Editing a helical minibinder against an XRE family regulator

The site on this XRE family transcriptional regulator from Vibrionaceae posed a mixed chemical problem. Aromatic side chains and an alanine lay close to glutamates, a lysine and an arginine, so a binder had to cover nonpolar surface while accommodating charges of both signs.

Target sequence: MNQSILDAVMNAEGIVEPSKMAAFFHTNLKEIASLSGLPYSTLSRTERYSTIKAQQQLRNCTEVINRILPWTGNEFHAYAWYRSEGLPEFGGLTAEQLVKHDRMDALRAYLNHTSEGGYA

Starting binder sequence: MSEEEIKFLIEYLDEIVYAIEEFIKEWKKNKNNKKYSKSMLGILPKFIIKLLEEFIELAEEFLEEDEE

Computed backbone of the complex, before any changes:
Amino acid sequence: MNQSILDAVMNAEGIVEPSKMAAFFHTNLKEIASLSGLPYSTLSRTERYSTIKAQQQLRNCTEVINRILPWTGNEFHAYAWYRSEGLPEFGGLTAEQLVKHDRMDALRAYLNHTSEGGYA
Amino acid sequence: MSEEEIKFLIEYLDEIVYAIEEFIKEWKKNKNNKKYSKSMLGILPKFIIKLLEEFIELAEEFLEEDEE
Repeated sequence: MNQSILDAVMNAEGIVEPSKMAAFFHTNLKEIASLSGLPYSTLSRTERYSTIKAQQQLRNCTEVINRILPWTGNEFHAYAWYRSEGLPEFGGLTAEQLVKHDRMDALRAYLNHTSEGGYA
Repeated sequence: MSEEEIKFLIEYLDEIVYAIEEFIKEWKKNKNNKKYSKSMLGILPKFIIKLLEEFIELAEEFLEEDEE
């Protein structure tokens, strides 16, 4: 059973709900739109945020934050890192910028290396 | 400003206040810690600055629409 941030922000059908994300990170839907790259009008309507594309972006954001949670200590701190900490390996781009500009594969590889104790 | 624009600004302010409170809490936990720049004590100010910049930009836009 998944015991991650996804469990806290998914409904019973396994759909990530943007309103649950906003509550979990102590923020609002406009900020979730910013961090995910999805329009606010998408996040405010179930039929729109339930699409495969929207769900993938919401899961990408949540995955990154979940992976850094152990060292940041809580969900708000992880969220703050996601939005504001520049990554030297990516020339100072933040995780938010990488996800919004379709560089999730590169970010995922980076996180895999750091989480596996320097495999890279 | 419209009521919806005001609510949007208030939501930003709520998050800024929360981030400031988290920064102060981290300071209190780490008063004798000498590595401020590599902890949340370094990250939270960057986040607060980002939120303030976004707030100022939006507030200026909303006020410009109403005045001139």

All structures and outcomes here were computed predictions, and none was confirmed by experiment. The 68-residue binder met the target with two helices. Each trial edited the baseline, meaning the best binder design up to that point.

Trial 1 made the edit Leu44→His in the second helix, where the leucine rested against target His77. The design came out far behind in the prediction, and the edit was dropped. No reliable placement on the target emerged, perhaps because a polar ring fitted poorly where an aliphatic chain had been.

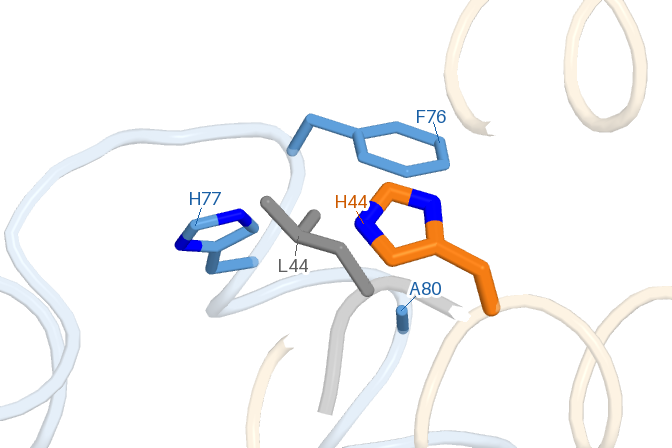
Leu44→His near target Phe76, His77 and Ala80, with the old side chain gray, the new one orange and target residues blue. These views use one predicted model apiece and draw its polar contacts as dashes; the discussion ignores those that don't recur across predictions.

Trial 2 tested Glu15→Ser in the first helix. The glutamate touched and hydrogen-bonded to target Thr27 and lay near target Glu31. The edit was predicted to be advantageous and entered the baseline. Serine bonded to the backbone of target His26, and binder Phe8 gained contact with target Tyr40. A neutral hydroxyl probably relieved repulsion between carboxylates while still offering a hydrogen bond.

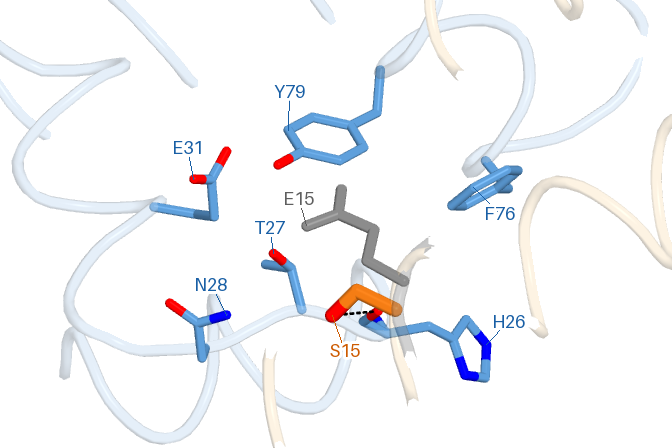
Glu15→Ser near target His26, Thr27, Asn28 and Glu31.

In trial 3, Phe47→Tyr altered a second-helix ring lying against target Phe76, Tyr79, Ala80, Arg83 and Ser84. This design outperformed the baseline in silico and replaced it. Tyrosine kept most of those contacts and hydrogen-bonded to target Glu31, while binder Leu51 and Glu54 reached target Glu31 and Ser34, respectively. The ring apparently suited the nonpolar patch, and its hydroxyl the charged rim.

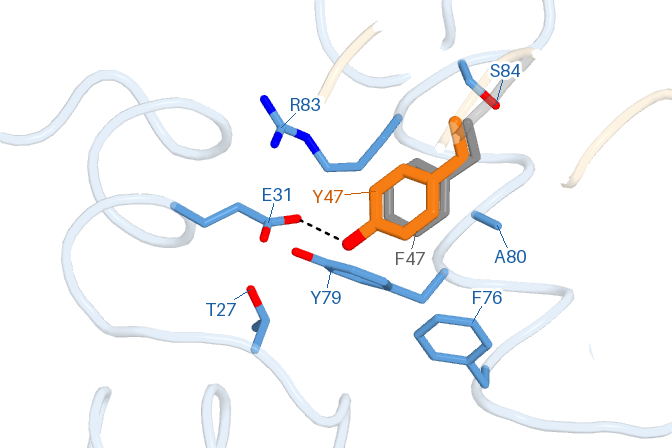
Phe47→Tyr among target Glu31, Phe76, Tyr79, Ala80 and Arg83.

Trial 4 combined Phe8→Tyr/Tyr18→Arg in the first helix. Phe8 touched target Tyr40, and Tyr18 lay against target His26 and Phe76, hydrogen-bonding to the histidine. The pair was far inferior by the score and was discarded. Tyr8 kept its neighbor, while Arg18 met target Phe76 and bonded to the backbone of target His26. Lost ring packing at position 18 may have mattered, but the edits were not separated.

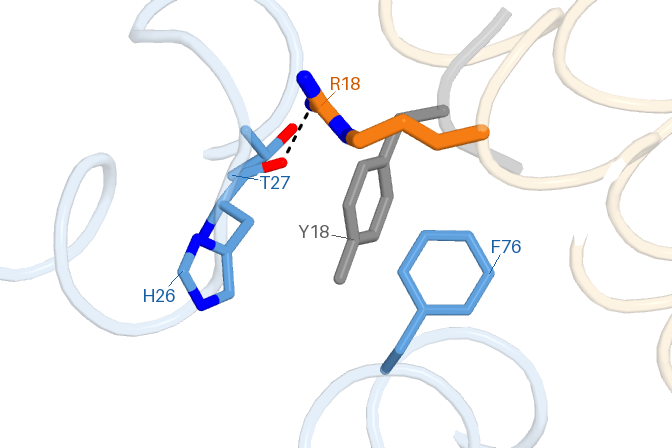
Tyr18→Arg beside target His26, Thr27 and Phe76.

Trial 5 tried Phe8→Ile alone, removing the ring that met target Tyr40. It underperformed in silico, so phenylalanine stayed. The shorter isoleucine only grazed target Lys30, suggesting that it left this edge of the interface loosely packed.

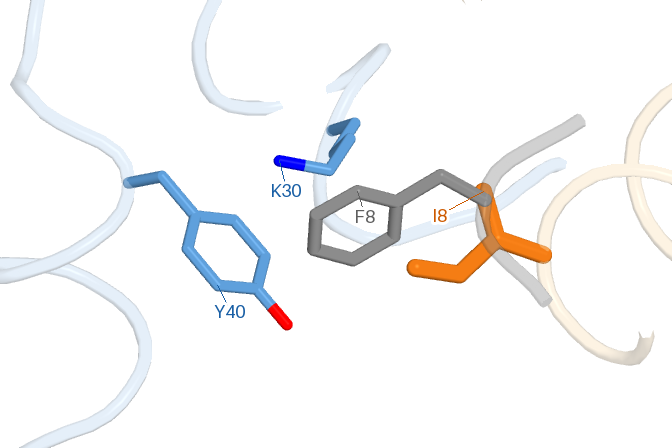
Phe8→Ile near target Lys30 and Tyr40.

Trial 6 introduced Ala19→Gln where a first-helix methyl group touched target Phe76. The edit was predicted to be severely damaging and was rejected. The binder took no dependable position on the target, possibly because glutamine needed more room than was available.

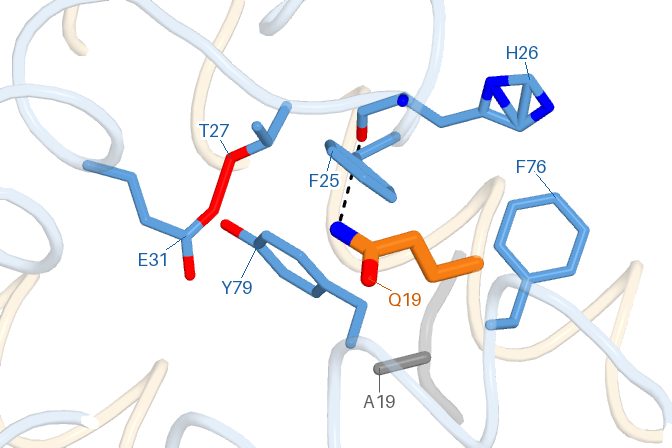
Ala19→Gln near target Phe25, His26, Phe76 and Tyr79.

Trial 7 paired Phe8→Ile/Ser39→Met. Phe8 contacted target Tyr40, whereas Ser39, in the second helix, had no consistent target partner. The pair came out ahead in the prediction, and both edits were carried forward. Met39 lay against target His77, and Ile8 now met target Lys30 and Tyr40. Binder Lys38 replaced Lys46 in a salt bridge to target Glu85, and binder Ile43 gained a backbone hydrogen bond to target Ser84. Since isoleucine alone had fallen behind, methionine likely supplied the benefit, its long chain reaching surface that serine could not.

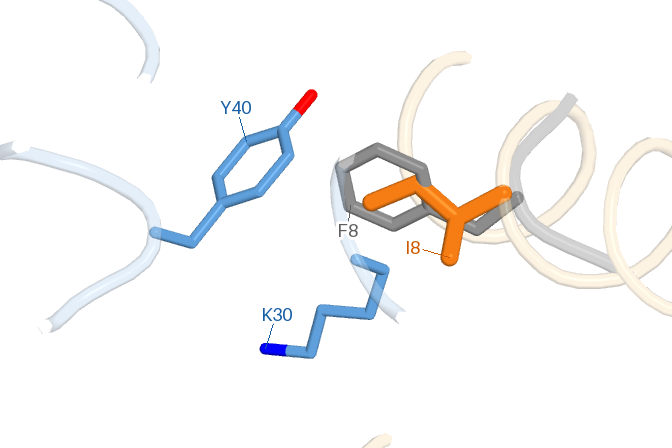
Phe8→Ile beside target Lys30 and Tyr40.

In trial 8, Ala19→Val added two methyl groups to the residue facing target Phe76. The design fell far behind in the prediction and was set aside. No trustworthy complex was obtained, suggesting that even modest nonpolar bulk was excessive, although valine's low helix propensity could have contributed.

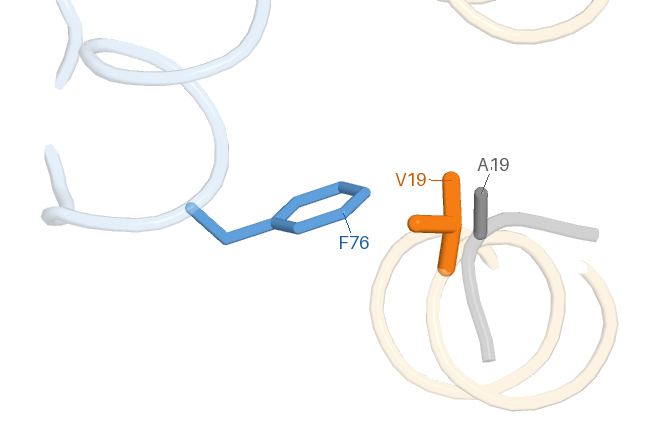
Ala19→Val beside target Phe76.

Trial 9 reversed a charge with Glu60→Lys, at a second-helix position lacking persistent target contact. It was inferior by the score and was not kept. Lysine found no partner either. Elsewhere some contacts formed and others vanished, including binder Lys38's bridge to target Glu85, but nothing local explained the result.

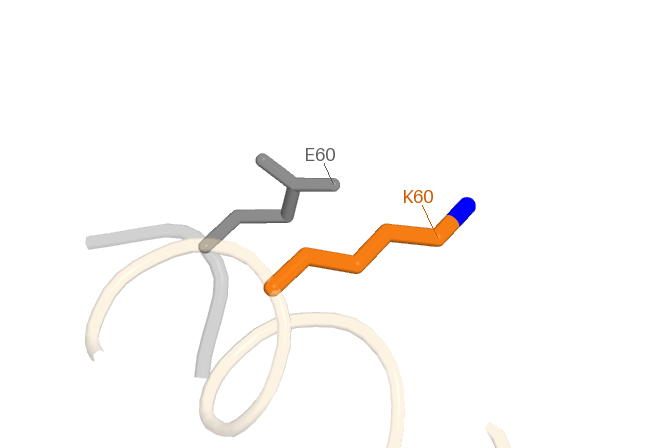
Glu60→Lys, with no target residue close enough to be drawn.

Trial 10 applied Tyr12→Thr to a first-helix ring spanning target Asn28, Lys30 and Glu31. The edit was predicted to be damaging, and tyrosine remained. Threonine merely brushed target Asn28, and binder Tyr47 and Leu51 lost contact with target Glu31. The large ring probably helped organize the packing around that glutamate.

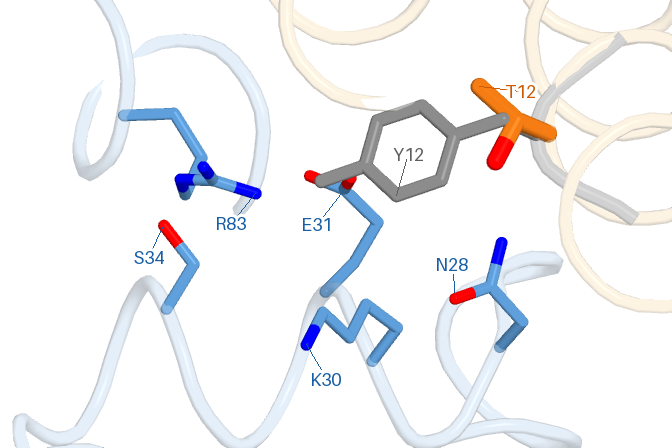
Tyr12→Thr near target Asn28, Lys30 and Glu31.

Trial 11 shortened a residue in each helix with Glu11→Thr/Lys50→Ala. Glu11 touched target Asn28, while Lys50 formed a salt bridge with target Glu96 and lay against the like-charged target Arg83. The pair greatly underperformed in silico and was dropped. Thr11 scarcely reached target Asn28, and Ala50 had no regular partner. Lost packing and charge pairing plausibly outweighed any relief of repulsion, though each edit's share was unknown.

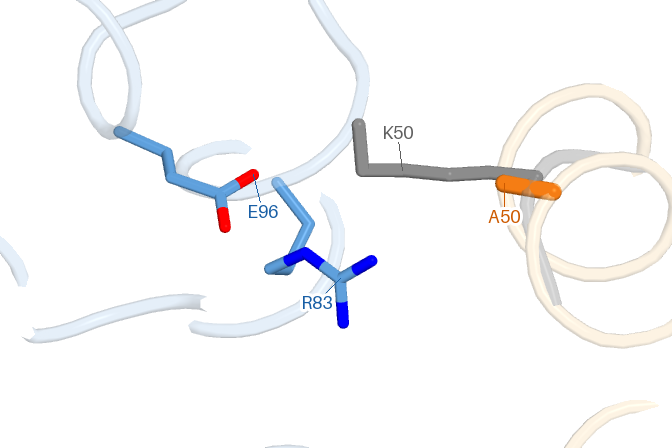
Lys50→Ala near target Arg83 and Glu96.

Trial 12 combined Tyr12→Thr/Leu58→Gln. Tyr12 covered target Asn28, Lys30 and Glu31, and Leu58 met the same lysine from the second helix. The design was far inferior by the score, leaving the baseline unchanged. Both new residues made only glancing contacts. The setback exceeded that of Tyr12→Thr alone, suggesting that leucine's packing against the lysine was useful.

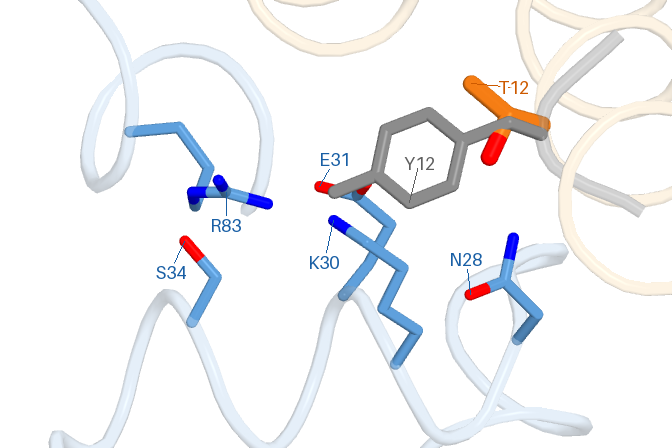
Tyr12→Thr with target Asn28, Lys30, Glu31 and Ser34.

Trial 13 used Ala19→Tyr to replace the methyl against target Phe76 with a ring. It came out far behind in the prediction and was rejected. Tyrosine kept that contact and bonded to the backbone of target Phe25, but binder Tyr18 and Ile43 lost their hydrogen bonds to the target. Its bulk seemingly shifted the wider interface.

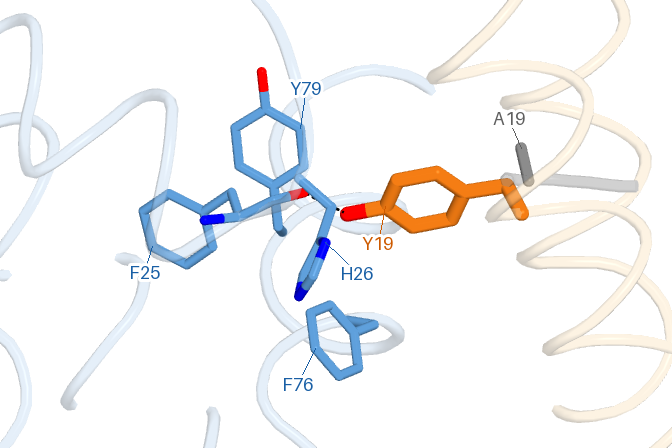
Ala19→Tyr near target Phe25, His26, Phe76 and Tyr79.

Trial 14 made the edits Met39→Val/Leu44→Phe. Met39 rested on target His77, while Leu44 now only skimmed target Phe76, His77 and Ala80. The pair was predicted to be damaging and was not retained. Phe44 pressed against target Phe76 and His77, but Val39 lost contact, and binder Lys38 and Ile43 parted from target Glu85. The new ring contacts apparently did not offset these losses, which could not be assigned to either edit.

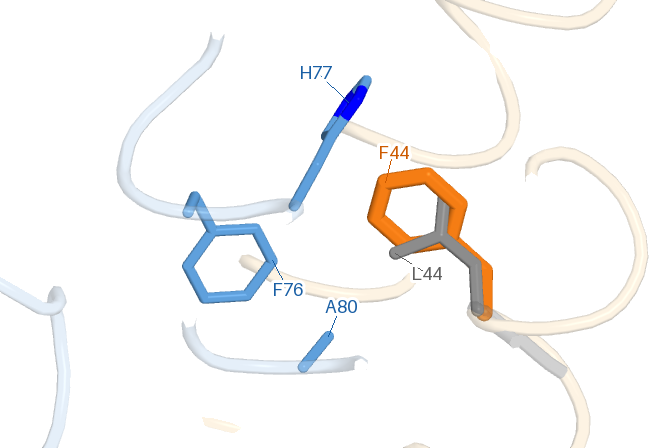
Leu44→Phe near target Phe76, His77 and Ala80.

In trial 15, Ile43→Arg changed a second-helix residue that touched target Ala80, Trp81 and Glu85 and made a backbone hydrogen bond to target Ser84. The edit underperformed heavily in silico and was discarded. Arginine met target His77 instead, and binder Met39 lost its contact there. A long, charged chain probably could not replace isoleucine on the nonpolar alanine and tryptophan surface.

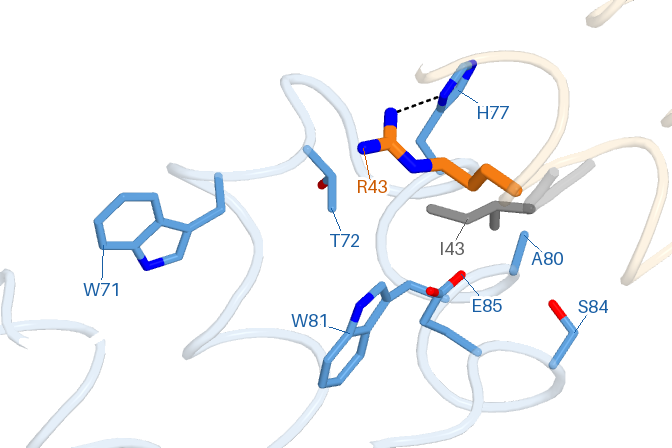
Ile43→Arg among target His77, Ala80, Trp81, Ser84 and Glu85.

Trial 16 tested Ala19→Leu at the contact with target Phe76. By the score it was far inferior, so alanine stayed. No reliable binding arrangement emerged. Because leucine is nonpolar and favors helices, size was the likeliest cause common to the substitutions here.

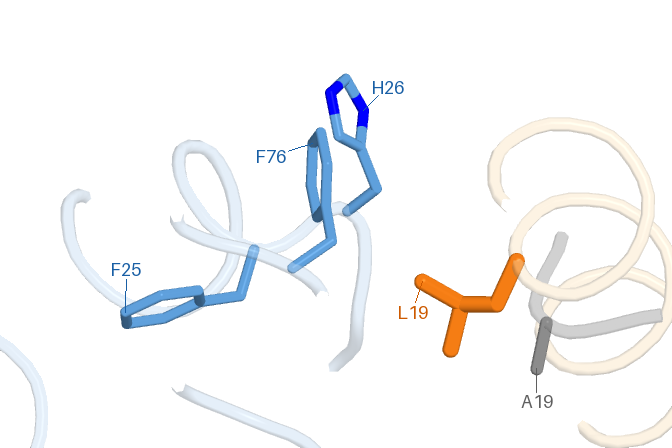
Ala19→Leu near target Phe25, His26 and Phe76.

Trial 17 joined Tyr18→Ile/Glu26→Leu in the first helix. Tyr18 engaged target His26 and Phe76, and binder Glu26 touched target His77. The pair was predicted to be strongly damaging and was dropped. Leu26 kept its partner, but Ile18 retained only packing against target His26, without the hydrogen bond. As in trial 4, losing Tyr18 was a plausible but unisolated cause.

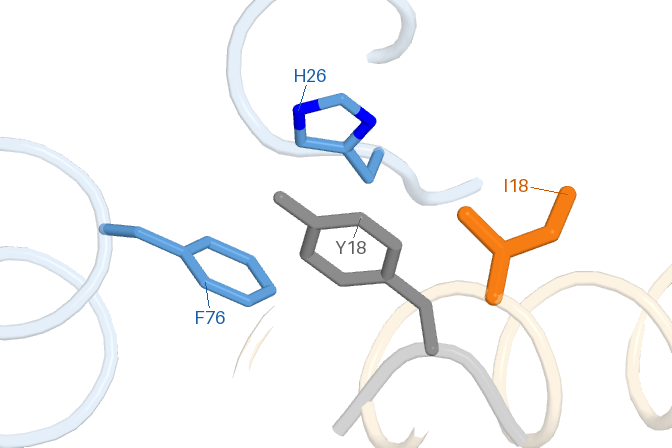
Tyr18→Ile beside target His26 and Phe76.

Trial 18 combined Glu26→His/Tyr47→Phe. Binder Glu26 contacted target His77, while Tyr47 covered the patch around target Phe76 and bonded to target Glu31. The design came out far behind in the prediction and was rejected. The new histidine kept the old contact and hydrogen-bonded to target Asn74, while Phe47 held the patch but lost target Glu31. This agreed with the hydroxyl's value in trial 3, although both edits may have contributed.

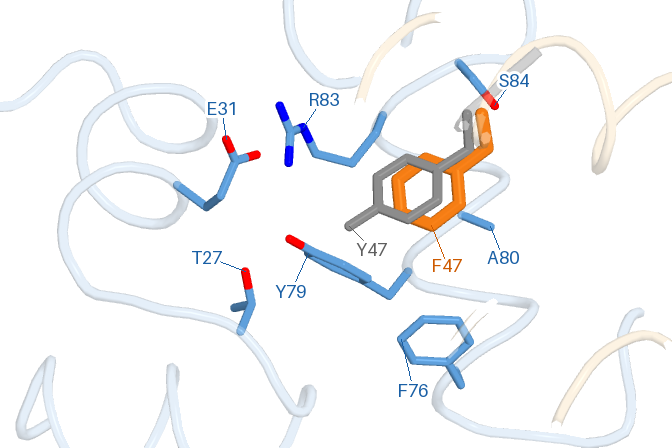
Tyr47→Phe among target Glu31, Phe76, Tyr79, Ala80 and Arg83.

The best design was therefore that of trial 7, carrying Phe8→Ile/Glu15→Ser/Ser39→Met/Phe47→Tyr. It far outperformed the start in silico, and its interface was predicted with confidence.

Final binder sequence: MSEEEIKILIEYLDSIVYAIEEFIKEWKKNKNNKKYSKMMLGILPKYIIKLLEEFIELAEEFLEEDEE

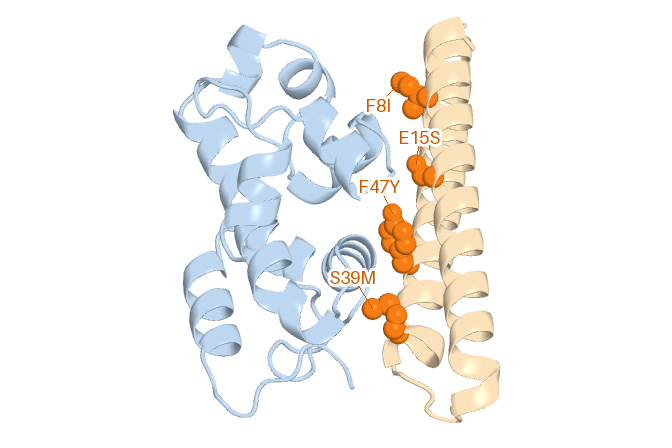
The final complex, with the target pale blue, the binder pale orange and side chains that differ from the start as orange spheres.

The predictions favored a binder with tyrosine at position 47, covering the nonpolar patch while bonding to target Glu31, and a small, neutral hydrogen-bonding residue at 15. They favored isoleucine at 43 against target Ala80 and Trp81, methionine at 39 reaching target His77, and alanine at 19 against target Phe76. Tyrosine at 12 and leucine at 58 suited the surface around target Lys30, whereas isoleucine at 8 came out ahead only alongside binder Met39. Paired edits gave less direct support for keeping binder Glu11, Tyr18 and Lys50. The predictions disfavored added bulk at 19, a carboxylate at 15, arginine at 43 and histidine at 44.